Antibody contacts on a Marivita globin

An aspartate on one of the target's helices sat between an arginine and a lysine of the starting antibody Fv, forming salt bridges to both heavy and light chains. The target was a globin domain-containing protein from Marivita.

Target sequence: MLTTPQVELIQNSFTAAVTARDDLVTDFYQTLFLKAPSVRGMFKEDISDQSEKLAAILQLAVQKLGDLEALVGPLHALGAQHVEYGAEPGHYTAVAETLVECLARAVGPDWTEDHAAAWNNAFTFIAQTMLDGADMAAPRQ

Starting Fv: VH: DVQLQESGPGLVKPSQSLSLTCTVTGYSITSVSIWNWIRQFPGNELEWMGYIRDSGSTYYNPSLKSRISITRDTSKNQFFLQLNPVTTEDTATYYCARLFSGYFILDYWGQGTLVTVSA VL: DIKMTQSPSLMSASPGEKVTMTCSASSSVLAVYWYQQKPRSSPKPWIYLTSNLASGVPARFSGSGSGTSYSLTISSMEAEDAATYYCQQKSRRLLTFGAGTKLEIK

Predicted structure:
């Protein structure tokens, strides 16, 4: 479970990151595609619409980290959708590592080990919940 | 505050059916959670038996698949275990537990109920 | 089906000693969960999402790991830490427990 200090760390550093850079989502996709080229085919050729949607979803998810039950339904739906795209656990790990890297770059010298731990906790929660949603959507024996 | 409590017979004869009830208070079993049966053998080994989701969908340990049934009564906020037939190897302490969606930790456990399978 | 292997099955430590026990998965998992159990009690949630302490768990406990290899560490053993520790994972629809590590105080 995310602690109240961890939620505040995430929300404050997210605000700092988006204030410091207007291209955070673009940096994320560029970094992701360099680190994990195999995932590029899971995205549209023109990612501008996906980038705007990702930014909005990320901001909403960060705002709702204090109420995790409200996030479970949307994350289940998102995970079920990603079954159709062939997403696997390793893809969520690559996404998480990339996002932490981009956030650390945007926050700069104020970034600490506590920030990395809090964000990794949040991303593991998101990934686990999306995979659970994928399991609910998968055929049952 | 969420509480789980197991109830049912403590002694069952071999080849009969084991039936247990988990009564849940302080949280609806149709809210976002996963409701589990877990047993602990006399040697302290834990075995996950199966669960029923908030949706009513069930999933079972493959080792028990032909013998296990998990059901619920949402109006009483209860879920049930049925294991049939039983042998002396099914002697264990039986727990019900909530797997909290989102973190996937078994955060609330009942006290456990010992079930002895003996002629 | 993912198997969880805990090592050692039994260990002892003196007060103040650092304690490390391990949990290995037969294939990669996203996270591991730890439970503490004392005699005549239900297991208690102890560590979730590999490294996060459950409510009320002393700060001397920590968890770490990734992929197939995970550990629980006590930085300085105390008498109240004597218990059996179980690791667990959820992959797809299945939960799997390790066989446990019984930790005794010397």
């Amino acid at each position: 479970m995310l602690t109240t200090p961890q939620v505040e760390l995430i929300q404050n550093s997210f605000t700092a990151a988006v204030t410091a850079r207007d291209d955070l989502v673009t940096d994320f996709y560029q970094t992701l595609f360099l680190k994990a080229p195999s995932v590029r085919g899971m995205f549209k050729e023109d990612i501008s619409d996906q980038s705007e949607k990702l930014a909005a979803i990320l901001q909403l998810a960060v705002q709702k980290l204090g109420d995790l039950e409200a996030l479970v339904g949307p994350l289940h739906a998102l995970g079920a959708q990603h079954v159709e795209y062939g997403a696997e656990p390793g893809h969520y790990t690559a996404v998480a590592e990339t996002l932490v890297e981009c956030l650390a770059r945007a926050v700069g010298p104020d970034w600490t080990e506590d920030h990395a731990a809090a964000w990794n906790n949040a991303f593991t929660f998101i990934a686990q919940t999306m995979l659970d949603g994928a399991d609910m959507a998968a055929p049952r024996q | 505050d969420v509480q789980l409590q197991e109830s049912g017979p403590g002694l069952v004869k071999p080849s009969q059916s084991l039936s247990l009830t988990c009564t849940v208070t302080g949280y609806s079993i149709t809210s976002v959670s996963i409701w589990n049966w877990i047993r602990q053998f006399p040697g302290n080994e834990l075995e996950w038996m199966g669960y029923i989701r908030d949706s009513g969908s069930t999933y079972y340990n493959p080792s028990l698949k032909s013998r296990i049934s998990i059901t619920r009564d949402t109006s009483k906020n209860q879920f049930f275990l049925q294991l049939n037939p039983v042998t002396t190897e099914d002697t264990a302490t039986y727990y019900c537990a909530r797997l909290f969606s989102g973190y996937f930790i078994l955060d609330y456990w009942g006290q456990g109920t010992l079930v002895t399978v003996s002629a | 089906d993912i198997k969880m292997t805990q090592s050692p099955s039994l260990m002892s430590a003196s007060p103040g000693e650092k304690v490390t026990m391990t949990c290995s998965a037969s294939s990669s998992v996203l996270a591991v969960y730890w439970y503490q159990q004392k005699p005549r009690s239900s297991p208690k949630p102890w560590i979730y999402l590999t490294s996060n302490l459950a409510s009320g768990v002393p700060a001397r406990f920590s968890g770490s790991g990734s992929g197939t290899s995970y550990s629980l560490t006590i930085s300085s053993m105390e008498a109240e830490d004597a218990a059996t520790y179980y690791c667990q994972q959820k992959s797809r629809r299945l939960l799997t427990f390790g066989a446990g590590t019984k930790l005794e105080i010397k």

Numbering is sequential along each chain, and residues not marked heavy or light are the target's. Structures and binding changes alike were computed from a prediction of each variant's interface, not measured. Each variant was built on and compared with the template, the best design so far.

In heavy T58->A/light L30->F, the threonine had hydrogen-bonded to R140 through its backbone, and the leucine had rested on A127 and Q128. The pair tended to leave predicted binding about the same and was not kept. Alanine preserved the backbone bond, which needs no particular side chain, while phenylalanine also reached T124 and L131 without an evident net benefit.

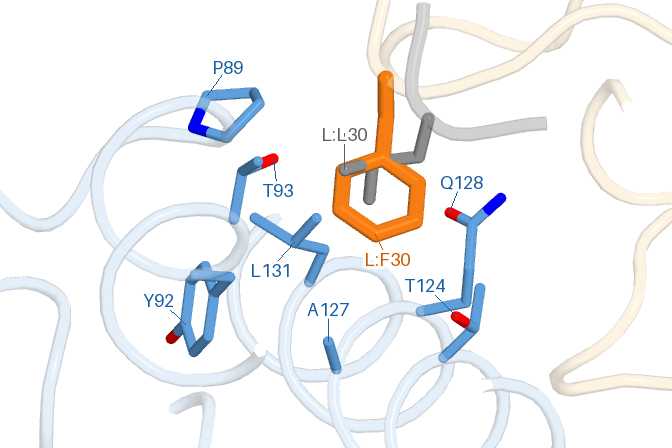
Light L30->F near T124, A127, Q128 and L131, with the old side chain gray, the new one orange and target residues blue. Each close-up shows one of several predicted models, with close polar atoms joined by dashes; the description keeps to bonds found in a majority of the models.

Heavy S101->V/heavy F104->L replaced a serine that grazed V72 and a phenylalanine lying against Q128 and D132. In this variant, predicted recognition of the target was far poorer. No reliable complex emerged, so neither CDR-H3 replacement could be singled out.

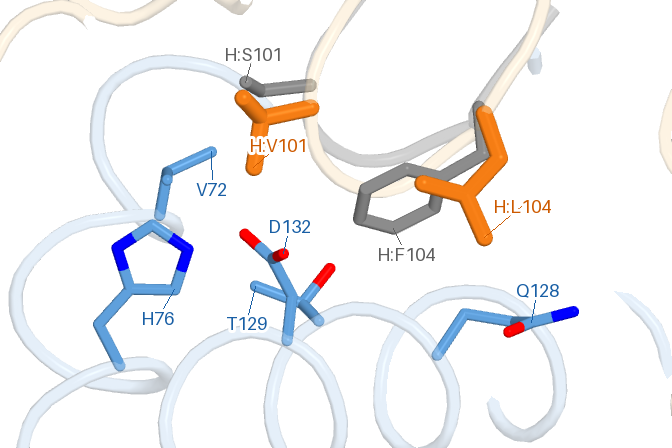
Heavy S101->V/heavy F104->L with V72, H76, Q128 and D132.

Heavy Y59->D/light L94->T changed a tyrosine at the fringe of R140 and a leucine with no lasting target contact. Once these were introduced, the Fv became a tighter binder in the model and served as the new template. Heavy D59 formed a salt bridge with R140, while light T94 stayed out of contact. Charge pairing was the likelier cause, although neither replacement was tried alone and light R93 now lay near the like-charged R140.

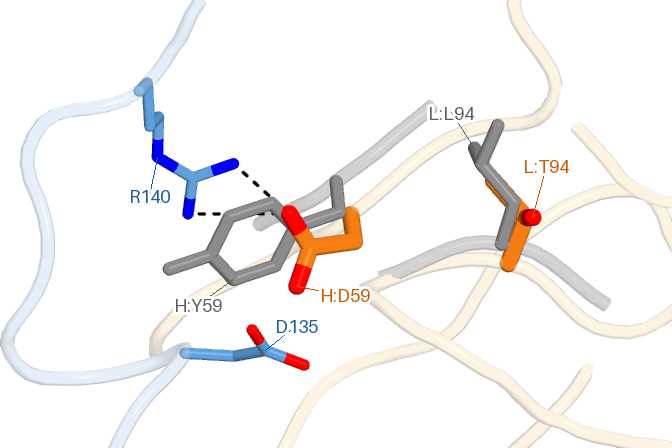
Heavy Y59->D/light L94->T with D135 and R140.

Heavy D59->L/heavy S101->Q removed that bridging aspartate and the serine skimming V72 and F125. Predicted binding moved downward. Glutamine met V72 and hydrogen-bonded to H76, but leucine found no partner, and backbone-mediated bonds to R140 and D135 disappeared. Losing the hold around R140 probably outweighed the new contacts.

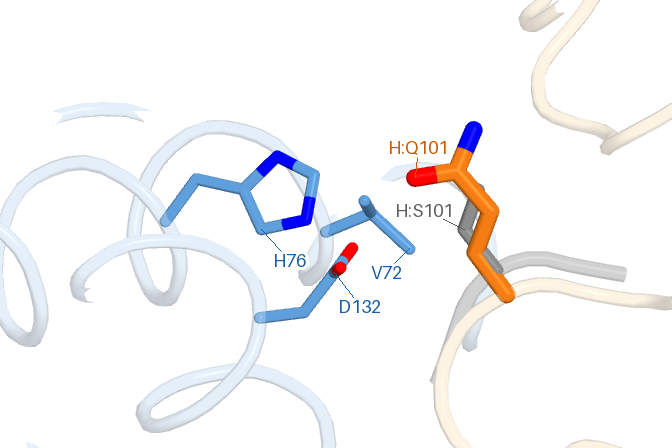
Heavy S101->Q with V72, H76 and D132.

In heavy R53->K/light N52->H, the arginine had paired with D132 and leaned on M136, and the asparagine had hydrogen-bonded to N121. With these replacements, predicted affinity fell sharply. The model could not place the Fv with confidence, even though lysine kept the positive charge, and the pair left the responsible position unclear.

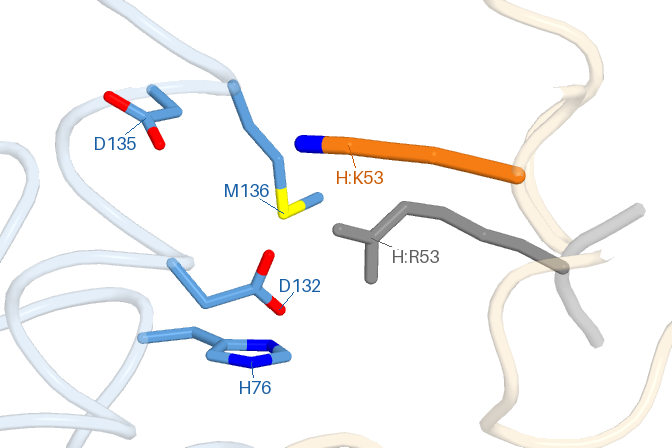
Heavy R53->K with H76, D132, D135 and M136.

Heavy S101->L/heavy F104->L again altered the serine beside V72 and F125 and the ring against Q128 and D132. The variant was predicted to be strongly affinity-lowering, with no dependable bound structure. Branched side chains might have fitted this part of the loop poorly, but the positions had again changed together.

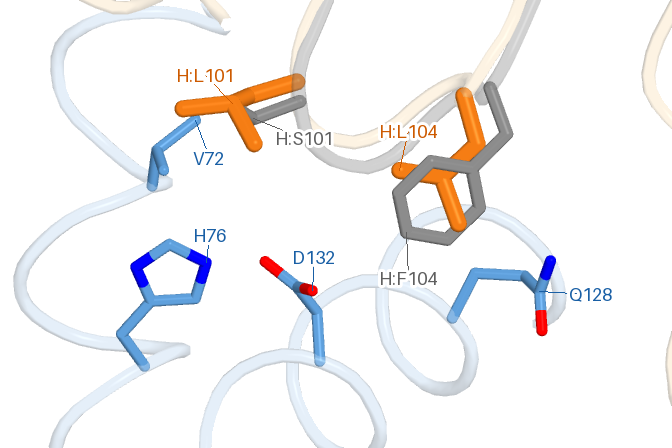
Heavy S101->L/heavy F104->L with V72, H76, Q128 and D132.

Consider heavy R53->S/heavy F100->Y, which replaced the arginine on D132 and M136 and a ring touching M1, L68 and E69. It worsened predicted binding. Serine lost hold of the target, while tyrosine hydrogen-bonded to E69 but no longer met M1 or L68. Either the missing salt bridge or the reduced nonpolar contact could have contributed.

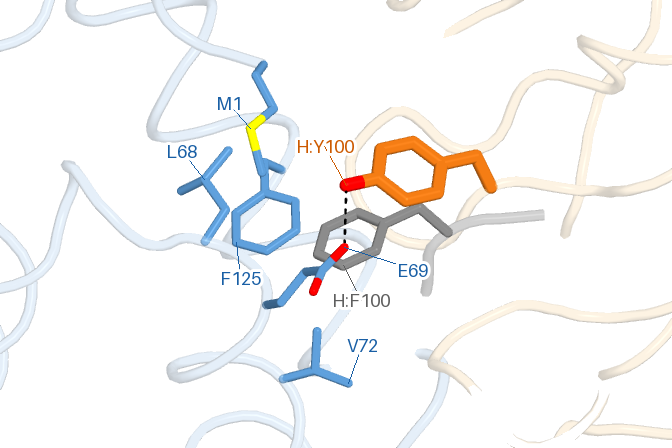
Heavy F100->Y with M1, L68, E69 and V72.

Light L30->A/light N52->A shortened a leucine spanning A127, Q128 and L131 and the asparagine bonded to N121. Modelled recognition was poorer. Light A30 reached only Q128, light A52 merely brushed N121, and light R92 lost its salt bridge to D135. Both alanines were probably too small to replace what had been removed.

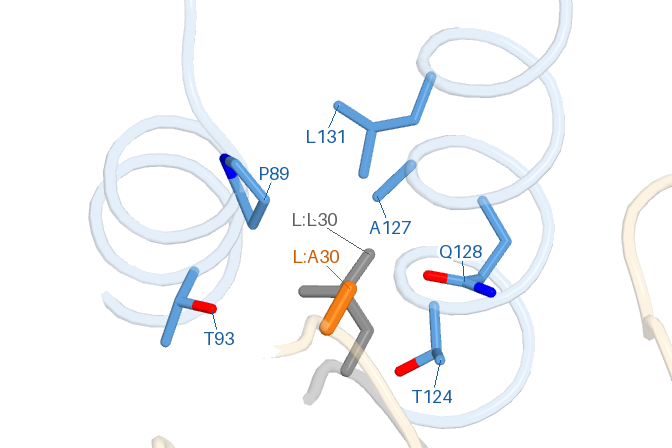
Light L30->A with A127, Q128 and L131.

Light L30->F/light R92->Q changed the same leucine and an arginine that held D135 by both charge and backbone. The Fv became neither a clearly tighter nor a clearly weaker binder in the prediction, and the template stayed. Phenylalanine added T124, while glutamine scarcely reached D135. Light K90 picked up a salt bridge to D135, perhaps compensating.

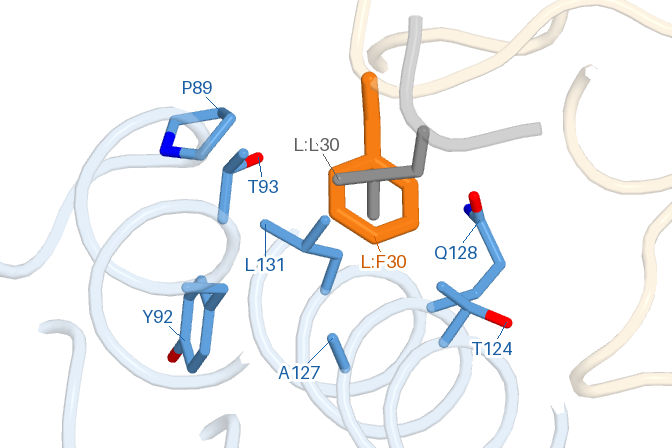
Light L30->F with T124, A127, Q128 and L131.

Heavy F104->M/light L30->F replaced the ring on Q128 and D132 and the leucine on A127, Q128 and L131. The predicted direction of binding was upward, and this became the template. Methionine kept the old ring's partners, and light F30 extended to P89 and T124. Since that phenylalanine had brought no gain in its earlier pairings, the flexible methionine may have let the surfaces settle together, though it was never tested alone.

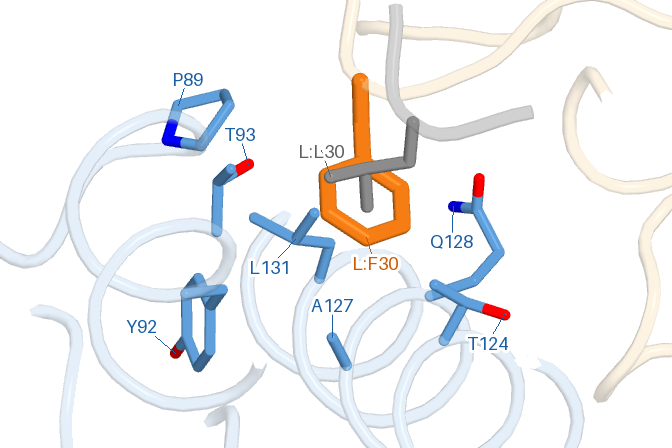
Light L30->F with P89, T124, A127, Q128 and L131.

In light A31->K/light Y48->F, the alanine had just reached Q128, and the framework tyrosine had rested on M1 while hydrogen-bonding to its backbone and to N121. Computed affinity fell. Lysine lay against T124, and phenylalanine stayed on M1 but made neither hydrogen bond. The missing hydroxyl was a plausible cause, although the lysine could have shared the blame.

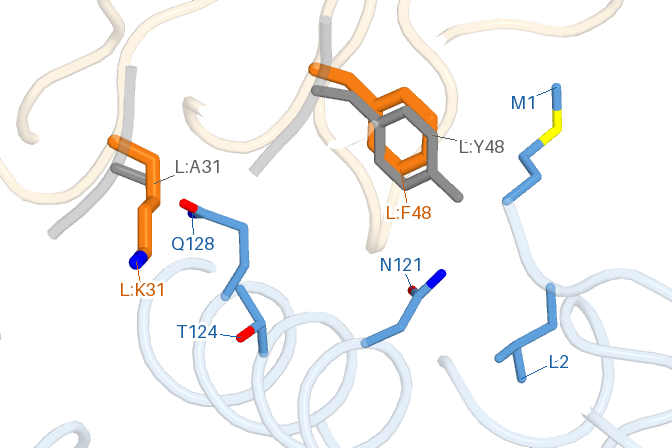
Light A31->K/light Y48->F with M1, N121, T124 and Q128.

Heavy Y103->L replaced a tyrosine that nestled against M1, L68 and F125 and hydrogen-bonded to N121. The model marked it as affinity-lowering. Leucine retained M1 and F125 but lost L68 and N121, and light Y48 also let go of N121. This partly nonpolar site apparently suited a long aromatic side chain with a polar tip.

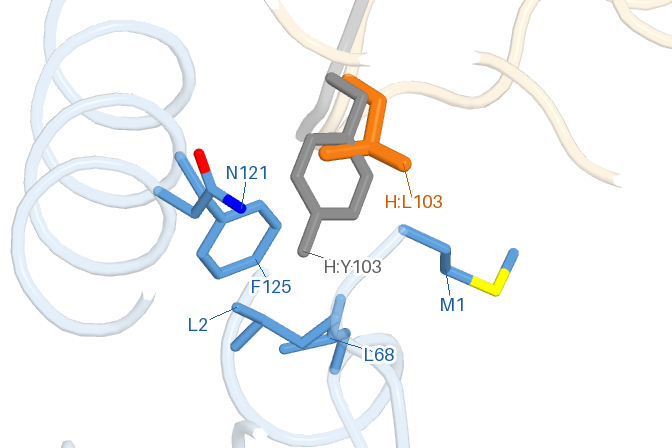
Heavy Y103->L with M1, L68, N121 and F125.

Heavy G102->A/light F30->H changed a glycine close to V72, F125, Q128 and T129 and the ring covering P89, T124, A127, Q128 and L131. The pair greatly worsened predicted binding, leaving no credible complex. An added methyl might have crowded the loop, or polar histidine might have suited the largely nonpolar patch poorly.

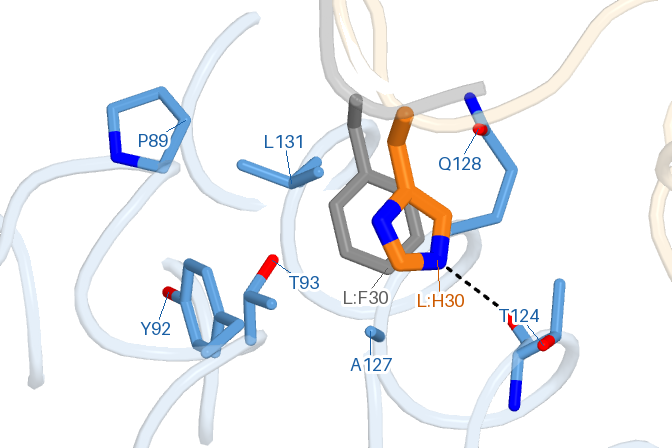
Light F30->H with P89, T124, A127, Q128 and L131.

Light Y33->D replaced a tyrosine hydrogen-bonded to Q128. In this variant, predicted recognition was better, and it became the template. The aspartate made no persistent target contact. Elsewhere, heavy V32 gained E69, heavy Y103 settled against N121 and heavy D107 reached M1, while light Y48 left M1 and light K90 lost its bridge to D132. Removing the ring may have let the Fv reseat, but these contacts did not clearly explain the gain.

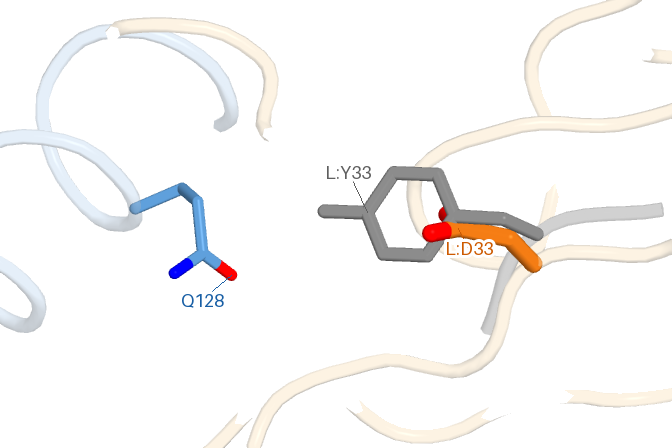
Light Y33->D with Q128.

Heavy R53->K, now alone, changed the arginine on D132 and M136. Once it was introduced, the Fv became a far weaker predicted binder with no trustworthy placement. Positive charge was evidently insufficient, and arginine's reach and flat guanidinium group may have mattered. Serine had been less damaging, in another background, so a lost salt bridge could not be the whole explanation.

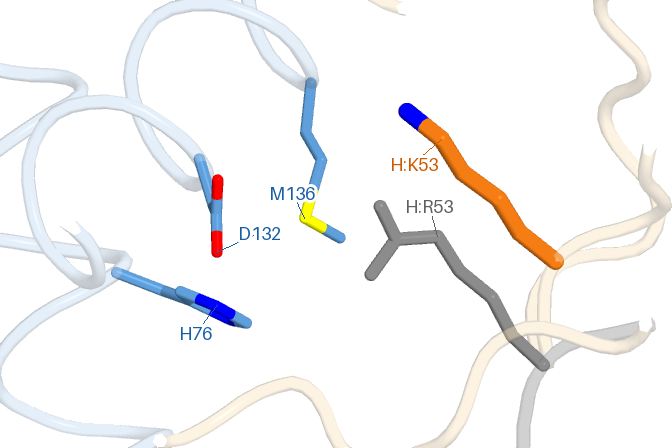
Heavy R53->K with H76, D132 and M136.

Light F30->G removed the ring spread across P89, Y92, T124, A127, Q128 and L131. Predicted binding went steeply downward, and no convincing complex remained. Glycine presumably left the patch uncovered and may have loosened the loop, consistent with the poorer result when alanine was present.

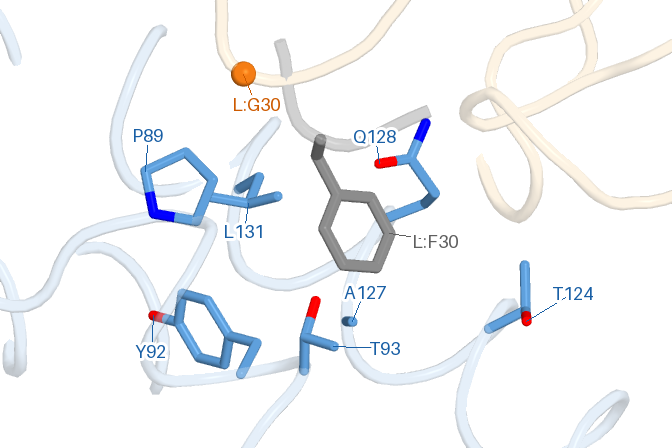
Light F30->G with P89, Y92, T124, A127, Q128 and L131.

The best design was therefore the light Y33->D variant, which carried heavy Y59->D/heavy F104->M/light L30->F/light Y33->D/light L94->T. Its predicted binding was far better than that of the start, although its modelled interface was only moderately confident.

Final Fv: VH: DVQLQESGPGLVKPSQSLSLTCTVTGYSITSVSIWNWIRQFPGNELEWMGYIRDSGSTDYNPSLKSRISITRDTSKNQFFLQLNPVTTEDTATYYCARLFSGYMILDYWGQGTLVTVSA VL: DIKMTQSPSLMSASPGEKVTMTCSASSSVFAVDWYQQKPRSSPKPWIYLTSNLASGVPARFSGSGSGTSYSLTISSMEAEDAATYYCQQKSRRTLTFGAGTKLEIK

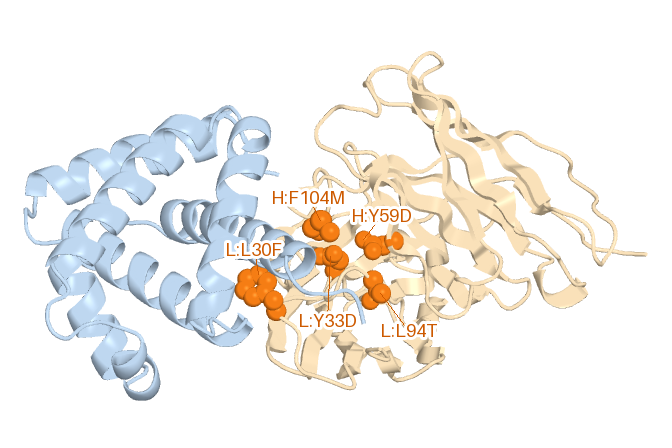
The final complex, with the target pale blue, the binder pale orange and side chains that differ from the start as orange spheres.

The predictions favored arginine at heavy 53 against D132 and M136, tyrosine at heavy 103 among M1, L68, N121 and F125, and a large nonpolar side chain at light 30 over the patch around A127 and L131. Single replacements supported all of these. Paired replacements gave more tentative support to an acid at heavy 59 facing R140, methionine at heavy 104 alongside light F30, and hydrogen-bonding tyrosine at light 48. At light 33, aspartate was preferred to tyrosine despite giving up the bond to Q128.

The predictions argued against lysine at heavy 53, leucine at heavy 103 and very small residues at light 30. With less certainty, they also disfavored enlarging heavy S101 or heavy G102, putting leucine at heavy 104, and replacing light N52.